# Shaping a minibinder for ribosomal protein uL22

The target is large ribosomal subunit protein uL22 from the Microgenomates group: MEIRAYQKSLRISPRKMQLVADSVRRLPPQQALTQLRFMGKRGARLLAKVFKQAISNATNNLGLSPATLTIKHIHVEEGPTMKRWQPVSRGRGHEILKRSTHIKLILESKEPRGNKLNRKVEKANIKENKEPAEKKK

The starting design is a minibinder of 83 residues: GGFPPEDDELTEEENIETMRELRAEFRRVRNSPDKQSLREHLRVFENYLNQVRELMGRGEPSEEFLRVFRMLEADIRDLRRRA

Co-folded model of the target and the binder:
């Protein structure tokens, strides 16, 4: 099962965001979130928000445990670049570029749960008195 | 006071906030019996502390920044003993 989070037009260059993403790409998602929160980089704070969104979706909407999640993909894409005029002195100025980045995060769960019948294994658990009341139905 | 941020860097005020968050996280985990979790937190905290030391070397940090930094250093020293 895949969990996706997408953020557009983040105010950081794609190169700087790619460096941040590479540093956490191989970590479990909850560990990556902890590291991103405390890296002290603007890109890390922005990417941490994307991770928090994906993990919250998995836990709140899909009923998954954070421990079952793995990072499948972190896609760093170039967003729109805006041109701005910046005055320098006495009517002179020069053009500045404001770069942006799009992030697509895909988490993967080891095992689907929290809503519907899991295959035969779930049926066996239901029949075994594990649920004398309807707790998860 | 303060020091100028680079493009990808947090402001002095944001770093003070981050240091305070780290201190709160330290208080949350310091008595954990899970040694592996403590060592993981220690690694994250020390990496951040090293980055802050680098920033301090490039400017003149405010008194508030230095006060929180010294408290964070003490917390990390304590965490190192526990891990």
């Amino acid at each position: 099962m895949e969990i996706r989070a997408y953020q557009k037009s983040l105010r950081i260059s794609p190169r700087k965001m790619q460096l941040v993403a590479d540093s956490v790409r191989r970590l479990p998602p909850q560990q990556a979130l902890t590291q991103l929160r405390f890296m002290g980089k603007r890109g890390a704070r922005l990417l941490a928000k994307v991770f928090k969104q994906a993990i919250s979706n998995a836990t709140n909407n899909l009923g998954l445990s954070p421990a079952t999640l793995t990072i499948k993909h972190i896609h760093v894409e170039e967003g729109p670049t805006m041109k701005r005029w910046q005055p320098v002195s006495r009517g002179r100025g020069h053009e500045i570029l404001k770069r942006s980045t799009h992030i697509k995060l895909i988490l993967e769960s080891k095992e689907p749960r929290g809503n519907k019948l899991n295959r035969k294994v779930e049926k066996a658990n239901i029949k075994e008195n594990k649920e004398p009341a309807e707790k998860k139905k | 006071g303060g020091f100028p941020p680079e493009d990808d860097e947090l402001t002095e005020e944001e770093n003070i906030e981050t240091m305070r968050e780290l201190r709160a996280e330290f208080r949350r985990v310091r008595n954990s019996p899970d040694k592996q979790s403590l060592r993981e937190h220690l690694r994250v905290f020390e990496n951040y502390l090293n980055q802050v030391r680098e920033l301090m070397g490039r400017g003149e940090p405010s008194e508030e920044f230095l006060r929180v930094f010294r408290m964070l250093e003490a917390d990390i020293r304590d965490l190192r003993r526990r891990a």

The site centers on a short target loop, M39, G40 and K41. The helix before it presents Q31, T34, Q35, R37 and the aromatic F38, while K16, R42 and R45, also on helices, add positive charge. The binder meets this surface with an acidic N-terminal loop and its first two helices.

Both the structures and the effects of mutations are computed predictions, not measurements. Each variant is built on, and compared with, the best design so far, called the working design.

## Helix 1 and the N-terminal loop

L22F replaces a leucine on binder helix 1 that rests against target F38. The variant comes out far behind in the prediction, with no reliable placement on the target. The larger ring may crowd F38, and the leucine stays.

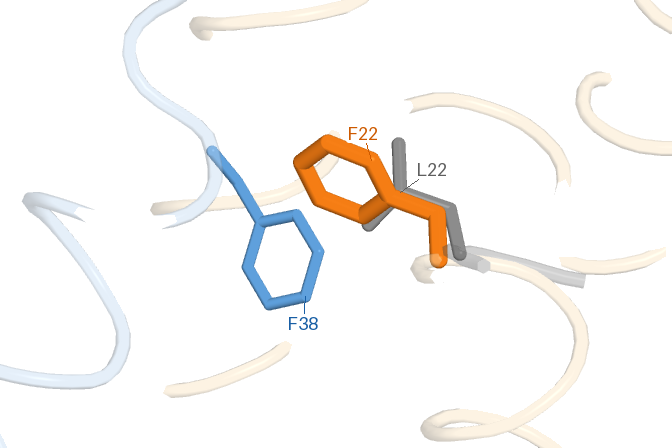
L22F beside target F38, with the old side chain gray, the new one orange and the target blue. Here and below, any dashes link polar atoms that lie close in one sampled model; the text counts only contacts that most of the models share.

D8E lengthens a binder loop residue that lies against target K16 and K41, shares a backbone-to-backbone hydrogen bond with R42, and also hydrogen bonds to the backbone of R42 and G43. Predicted affinity is about the same, so the mutation is not kept. E8 touches target I12 and K16 and retains only the bond between backbones, which suggests that the aspartate's own hydrogen bonds are replaceable.

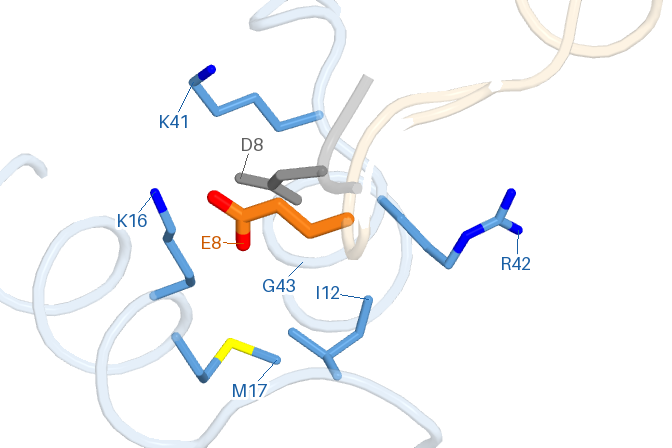
D8E with target I12, K16, K41, R42 and G43.

L10Y alters the binder loop leucine that nestles among target G40, K41, R42 and R45. Predicted affinity decreases, and L10 is retained. The complex is too uncertain to read for contacts, but a rigid, polar-tipped ring plausibly fits this niche less well than leucine.

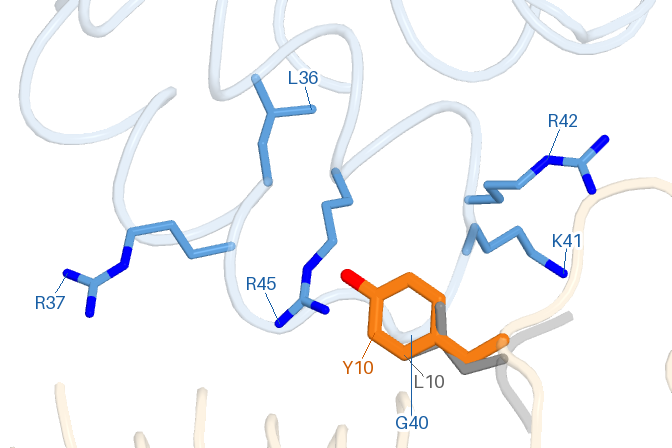
L10Y among target G40, K41, R42 and R45.

E14Y exchanges a glutamate on binder helix 1 that forms a salt bridge with target R42. This variant falls far behind in the prediction and is dropped. No dependable binding geometry emerges, so the cause could be the lost charge, the added bulk or both.

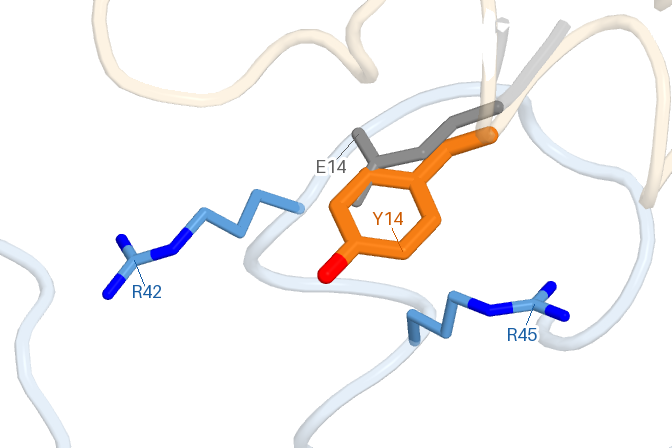
E14Y near target R42 and R45.

## Around target F38 and its neighbors

D8Y and Y48M come together. Binder D8 contacts target K16 and the stretch from K41 to G43, while Y48, on helix 2, lies against target F38 and G40. Predicted affinity decreases sharply, the binder's position becomes uncertain, and neither mutation is kept. Crowding in the loop and loss of an aromatic contact are both plausible, and the pair cannot separate them.

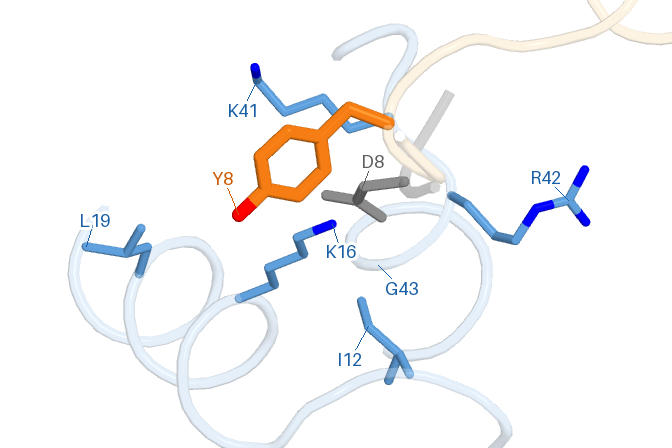
D8Y with target K16, K41, R42 and G43.

L22A trims the binder leucine that touches target F38 to a methyl group. The variant comes out far ahead in the prediction and becomes the working design. A22 still touches F38, and on helix 2, binder H41 now reaches target T34 and binder V44 reaches target Q35. Alanine ranks above leucine, and leucine above phenylalanine, so a small residue probably lets the helices settle closer to the target. A larger hydrophobic side chain helps only where there is room for it.

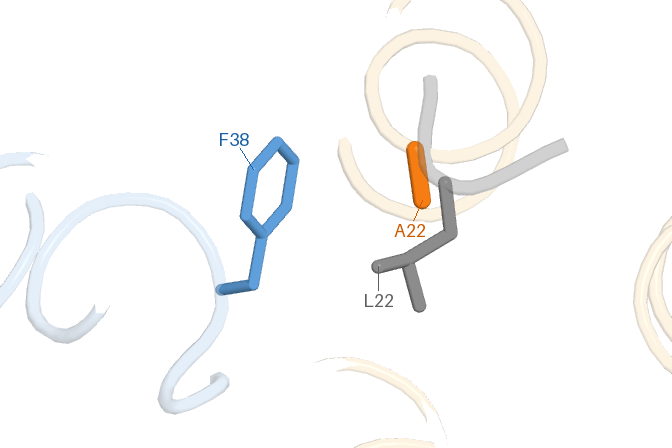
L22A beside target F38.

E40F replaces a glutamate on binder helix 2 that only grazes target Q31 in the working design. Predicted affinity increases, and the mutation is carried forward. F40 lies against target Q31 and T34, and binder E21 gains contact with target F38. Polar side chains also have carbon surfaces, such as threonine's methyl group, which a ring probably covers better than a carboxylate does.

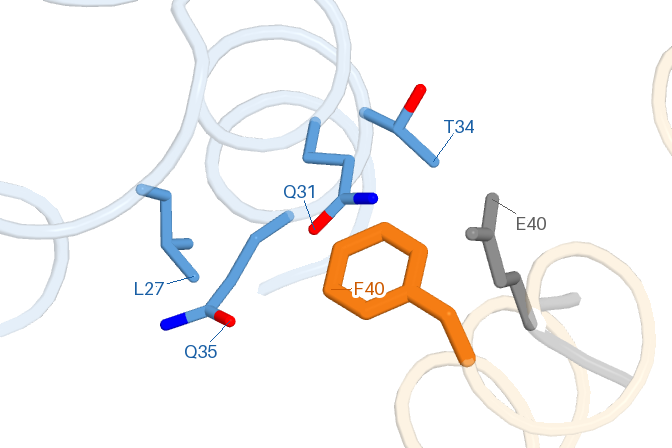
E40F with target L27, Q31, T34 and Q35.

V44I adds a carbon to the binder valine that sits against target Q35 and F38. The prediction is essentially level, and valine stays. Isoleucine touches the same residues, as might be expected of a similarly branched, nonpolar side chain.

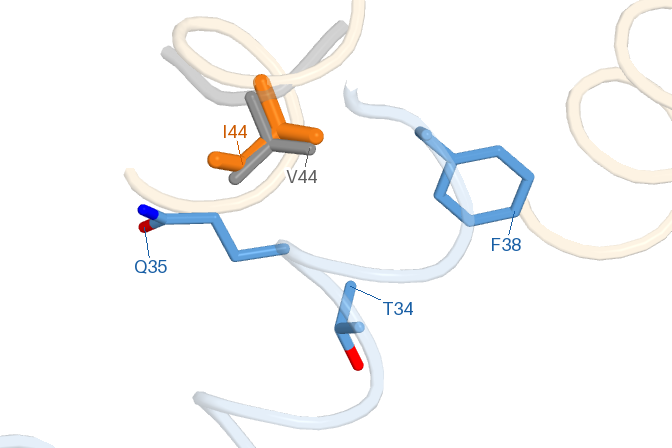
V44I with target T34, Q35 and F38.

E17P and V44E change both binder helices, where E17 forms a salt bridge with target R45 and V44 contacts target Q35 and F38. The pair lands far behind in the prediction, without a credible docked arrangement, and is discarded. Proline can disrupt a helix, and glutamate would put a charge against F38. Either could account for the result.

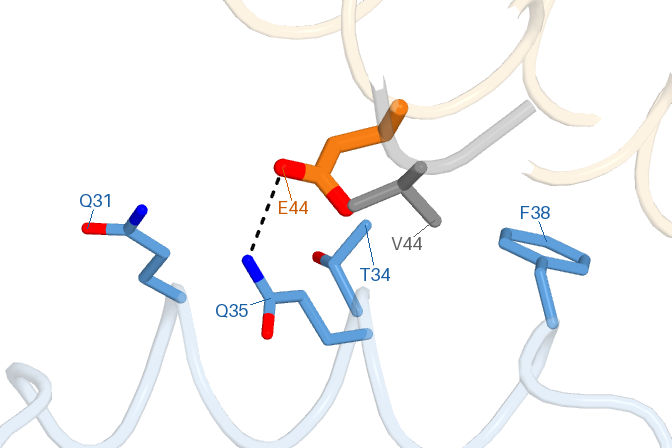
V44E with target Q31, T34, Q35 and F38.

## The charged flank and nearby positions

E14S and E17N remove charges from binder helix 1, where E14 leans on target R45 and E17 forms a salt bridge with it. Predicted affinity hardly moves, and the working design is unchanged. Neither new residue holds a lasting contact, so these interactions appear dispensable here. This hints that bulk contributes to the E14Y result, although that variant has a different background.

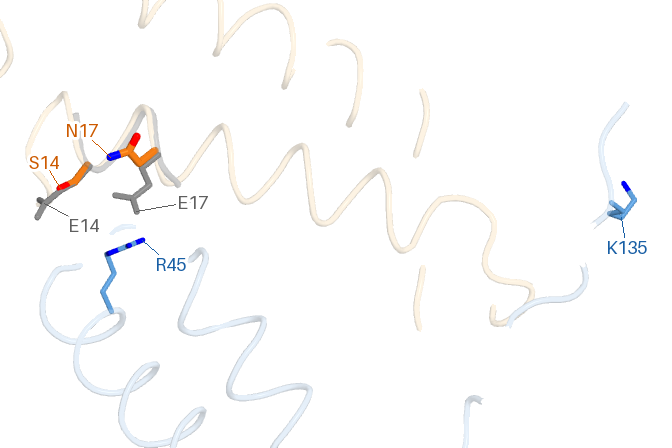
E14S and E17N with target R45 and K135.

E6R reverses a binder loop charge that brushes target K16, while F45L replaces a helix 2 ring that touches target F38. The variant ties in the prediction and is set aside. R6 has no persistent partner, L45 still meets F38, and binder T18 loses its F38 contact. Leucine seems an adequate substitute at position 45, unless the mutations offset each other.

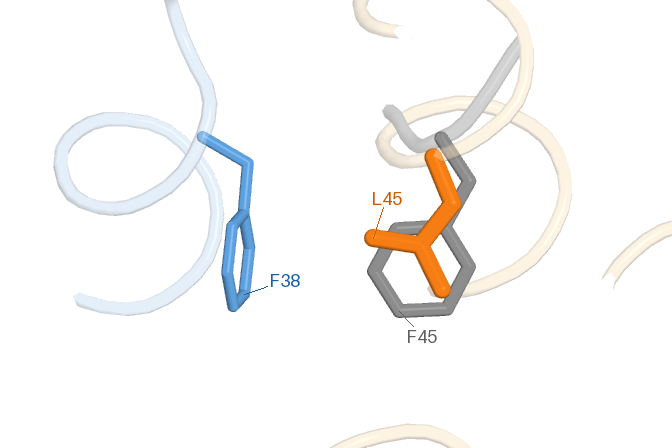
F45L beside target F38.

F3Y and D7E both lie in the binder loop. F3 has no stable target contact, and D7 forms a salt bridge with target K16. There is little change in predicted affinity, and neither is adopted. Y3 grazes target R99, E7 only brushes target K16 and R42, and binder E21 loses contact with target F38. The salt bridge apparently contributes little.

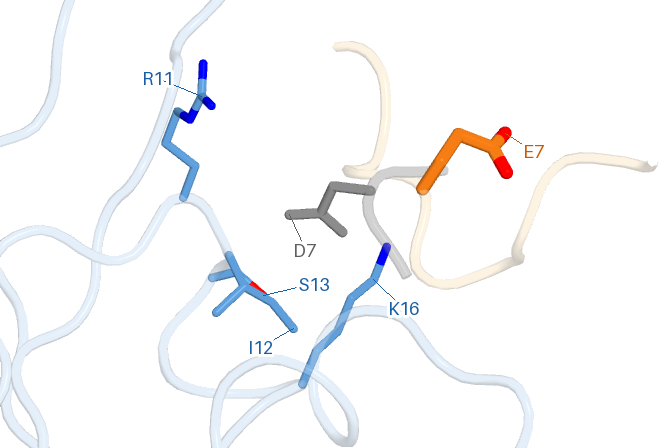
D7E with target R11, I12, S13 and K16.

D7Q removes the charge from the same binder partner of target K16. Again the prediction is level, so D7 remains. Q7 makes only glancing contacts with target R11, I12, R42 and R99. This single mutation supports the idea that the bridge is optional, perhaps because water competes well for exposed charges.

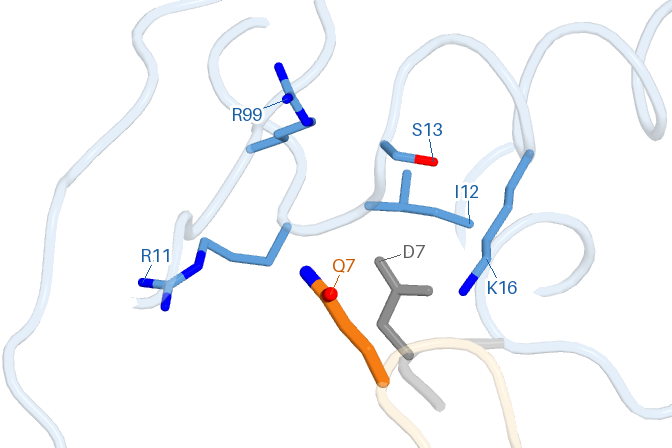
D7Q with target R11, I12, K16 and R99.

## Along helix 2

V44H puts an imidazole in place of the binder valine against target Q35 and F38. A large decrease in predicted affinity follows, with no trustworthy placement, and valine is retained. Since isoleucine is tolerated and the variant containing glutamate ranks far lower, position 44 seems to need a compact, nonpolar side chain.

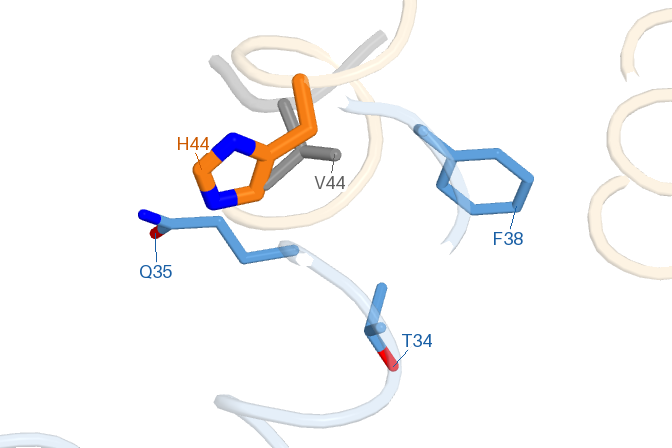
V44H with target T34, Q35 and F38.

H41Q changes a binder histidine that now only skims target T34. The variant comes out behind in the prediction and is not kept. Q41 skims T34 too, so the contacts do not explain the loss.

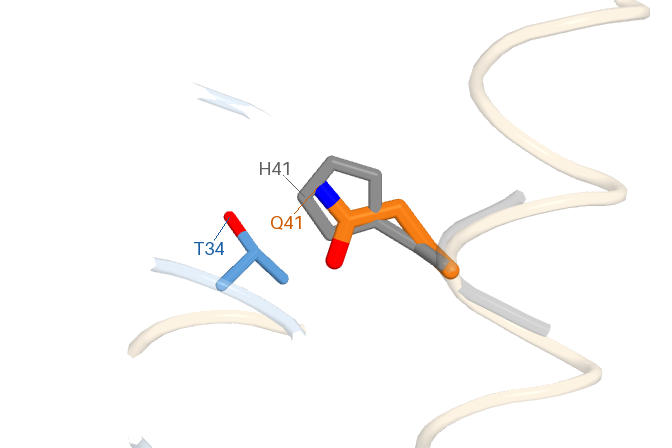
H41Q beside target T34.

P5V and Q51H pair a binder loop proline that has no regular target contact with a helix 2 glutamine that hydrogen bonds to the backbone of target M39. Predicted affinity increases, and both mutations join the working design. V5 remains without a partner, while H51 rests on target G40 and hydrogen bonds to its backbone. Binder E9 and E14 gain salt bridges with target K41 and R45, respectively, and binder T18 loses a hydrogen bond to R45. Glycine leaves its backbone accessible, which may suit a flat histidine ring. Removing proline could also reshape the binder loop, so neither mutation can take sole credit.

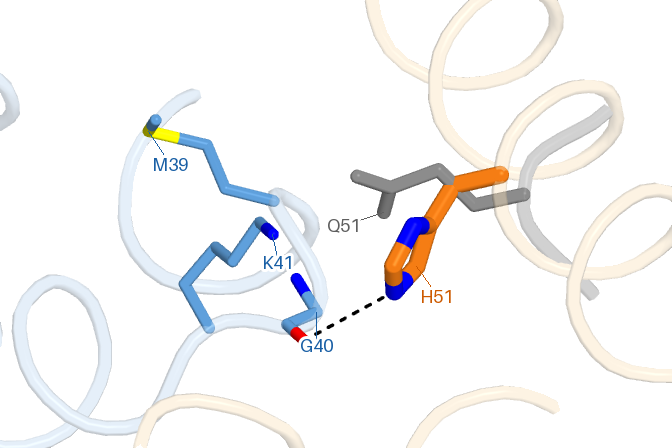
Q51H with target M39, G40 and K41.

## The loop and the face of helix 1

D8N neutralizes the binder residue that touches target K16 and pairs backbones with target R42, and E21D shortens a helix 1 residue at the edge of target F38. The two together draw even in the prediction and are not carried forward. N8 preserves the aspartate's contacts, consistent with a backbone bond that needs no side-chain charge. D21 lies against F38 and forms a salt bridge with target R37, yet the added contacts bring no net benefit.

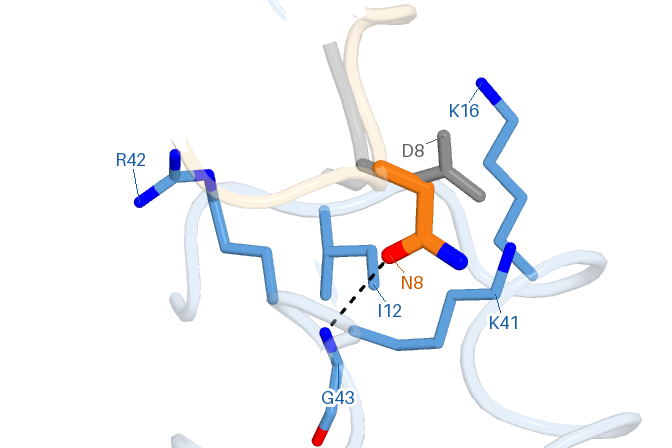
D8N with target K16, K41, R42 and G43.

E9L replaces a binder loop glutamate that forms a salt bridge with target K41 and hydrogen bonds through its backbone to target R42. Predicted affinity holds steady, and E9 stays. L9 keeps the backbone bond and lies along K41, which binder H51 now also touches. Nonpolar contact with the lysine's carbon chain may make up for the lost charge pair.

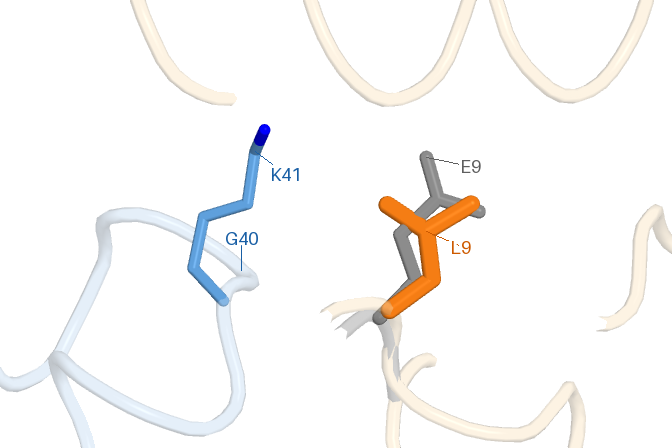
E9L with target G40 and K41.

F26I changes a residue on binder helix 1 that has no sustained contact with the target. The variant comes out neither ahead nor behind in the prediction, and F26 is retained. I26 also stays clear of the target, which probably explains the indifference.

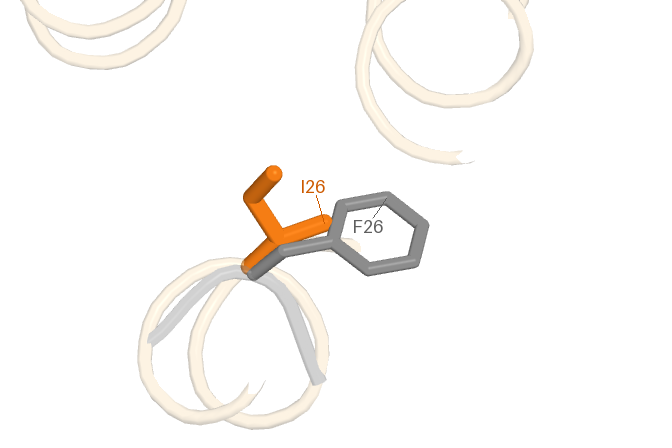
F26I, with no target residue close enough to be drawn.

## The whole interface

The best design overall carries P5V, L22A, E40F and Q51H. It comes out far ahead of the start in the prediction, with a confidently modelled interface.

Its sequence is: GGFPVEDDELTEEENIETMREARAEFRRVRNSPDKQSLRFHLRVFENYLNHVRELMGRGEPSEEFLRVFRMLEADIRDLRRRA

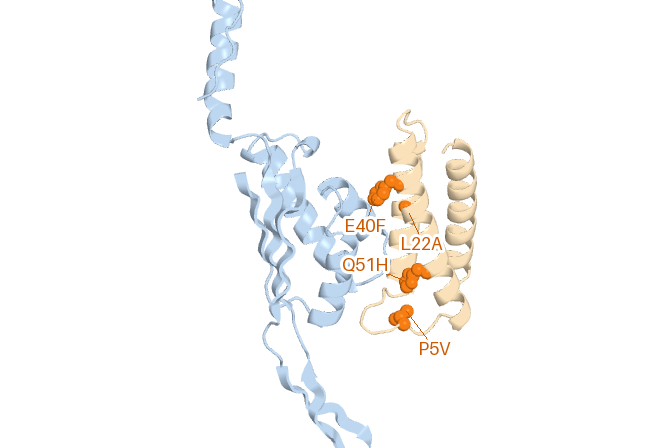
The final complex, with the target pale blue, the binder pale orange and the side chains that differ from the start as orange spheres.

The predictions favor a close, largely nonpolar fit around target F38, supplied by binder T18, A22, V44, F45 and Y48. The clearest preferences are a small side chain at position 22 and valine or isoleucine at 44. Along binder helix 2, they favor phenylalanine at 40 against target Q31 and T34, and histidine over glutamine at 41. Histidine at 51, against target G40, is favored in combination with valine at 5.

In the binder loop, the favored arrangement has leucine at 10 against target G40 to R42, with the backbones of positions 8 and 9 hydrogen bonded to R42. Acidic binder residues complement target R37, K41, R42 and R45, although several salt bridges can be given up at little predicted cost.

The changes to avoid in the binder, according to the predictions, are bulky rings at 10, 14 and 22 and a polar ring at 44. Proline at 17, a charge at 44, tyrosine at 8 and loss of the ring at 48 also deserve caution, though the evidence for each comes only from paired mutations.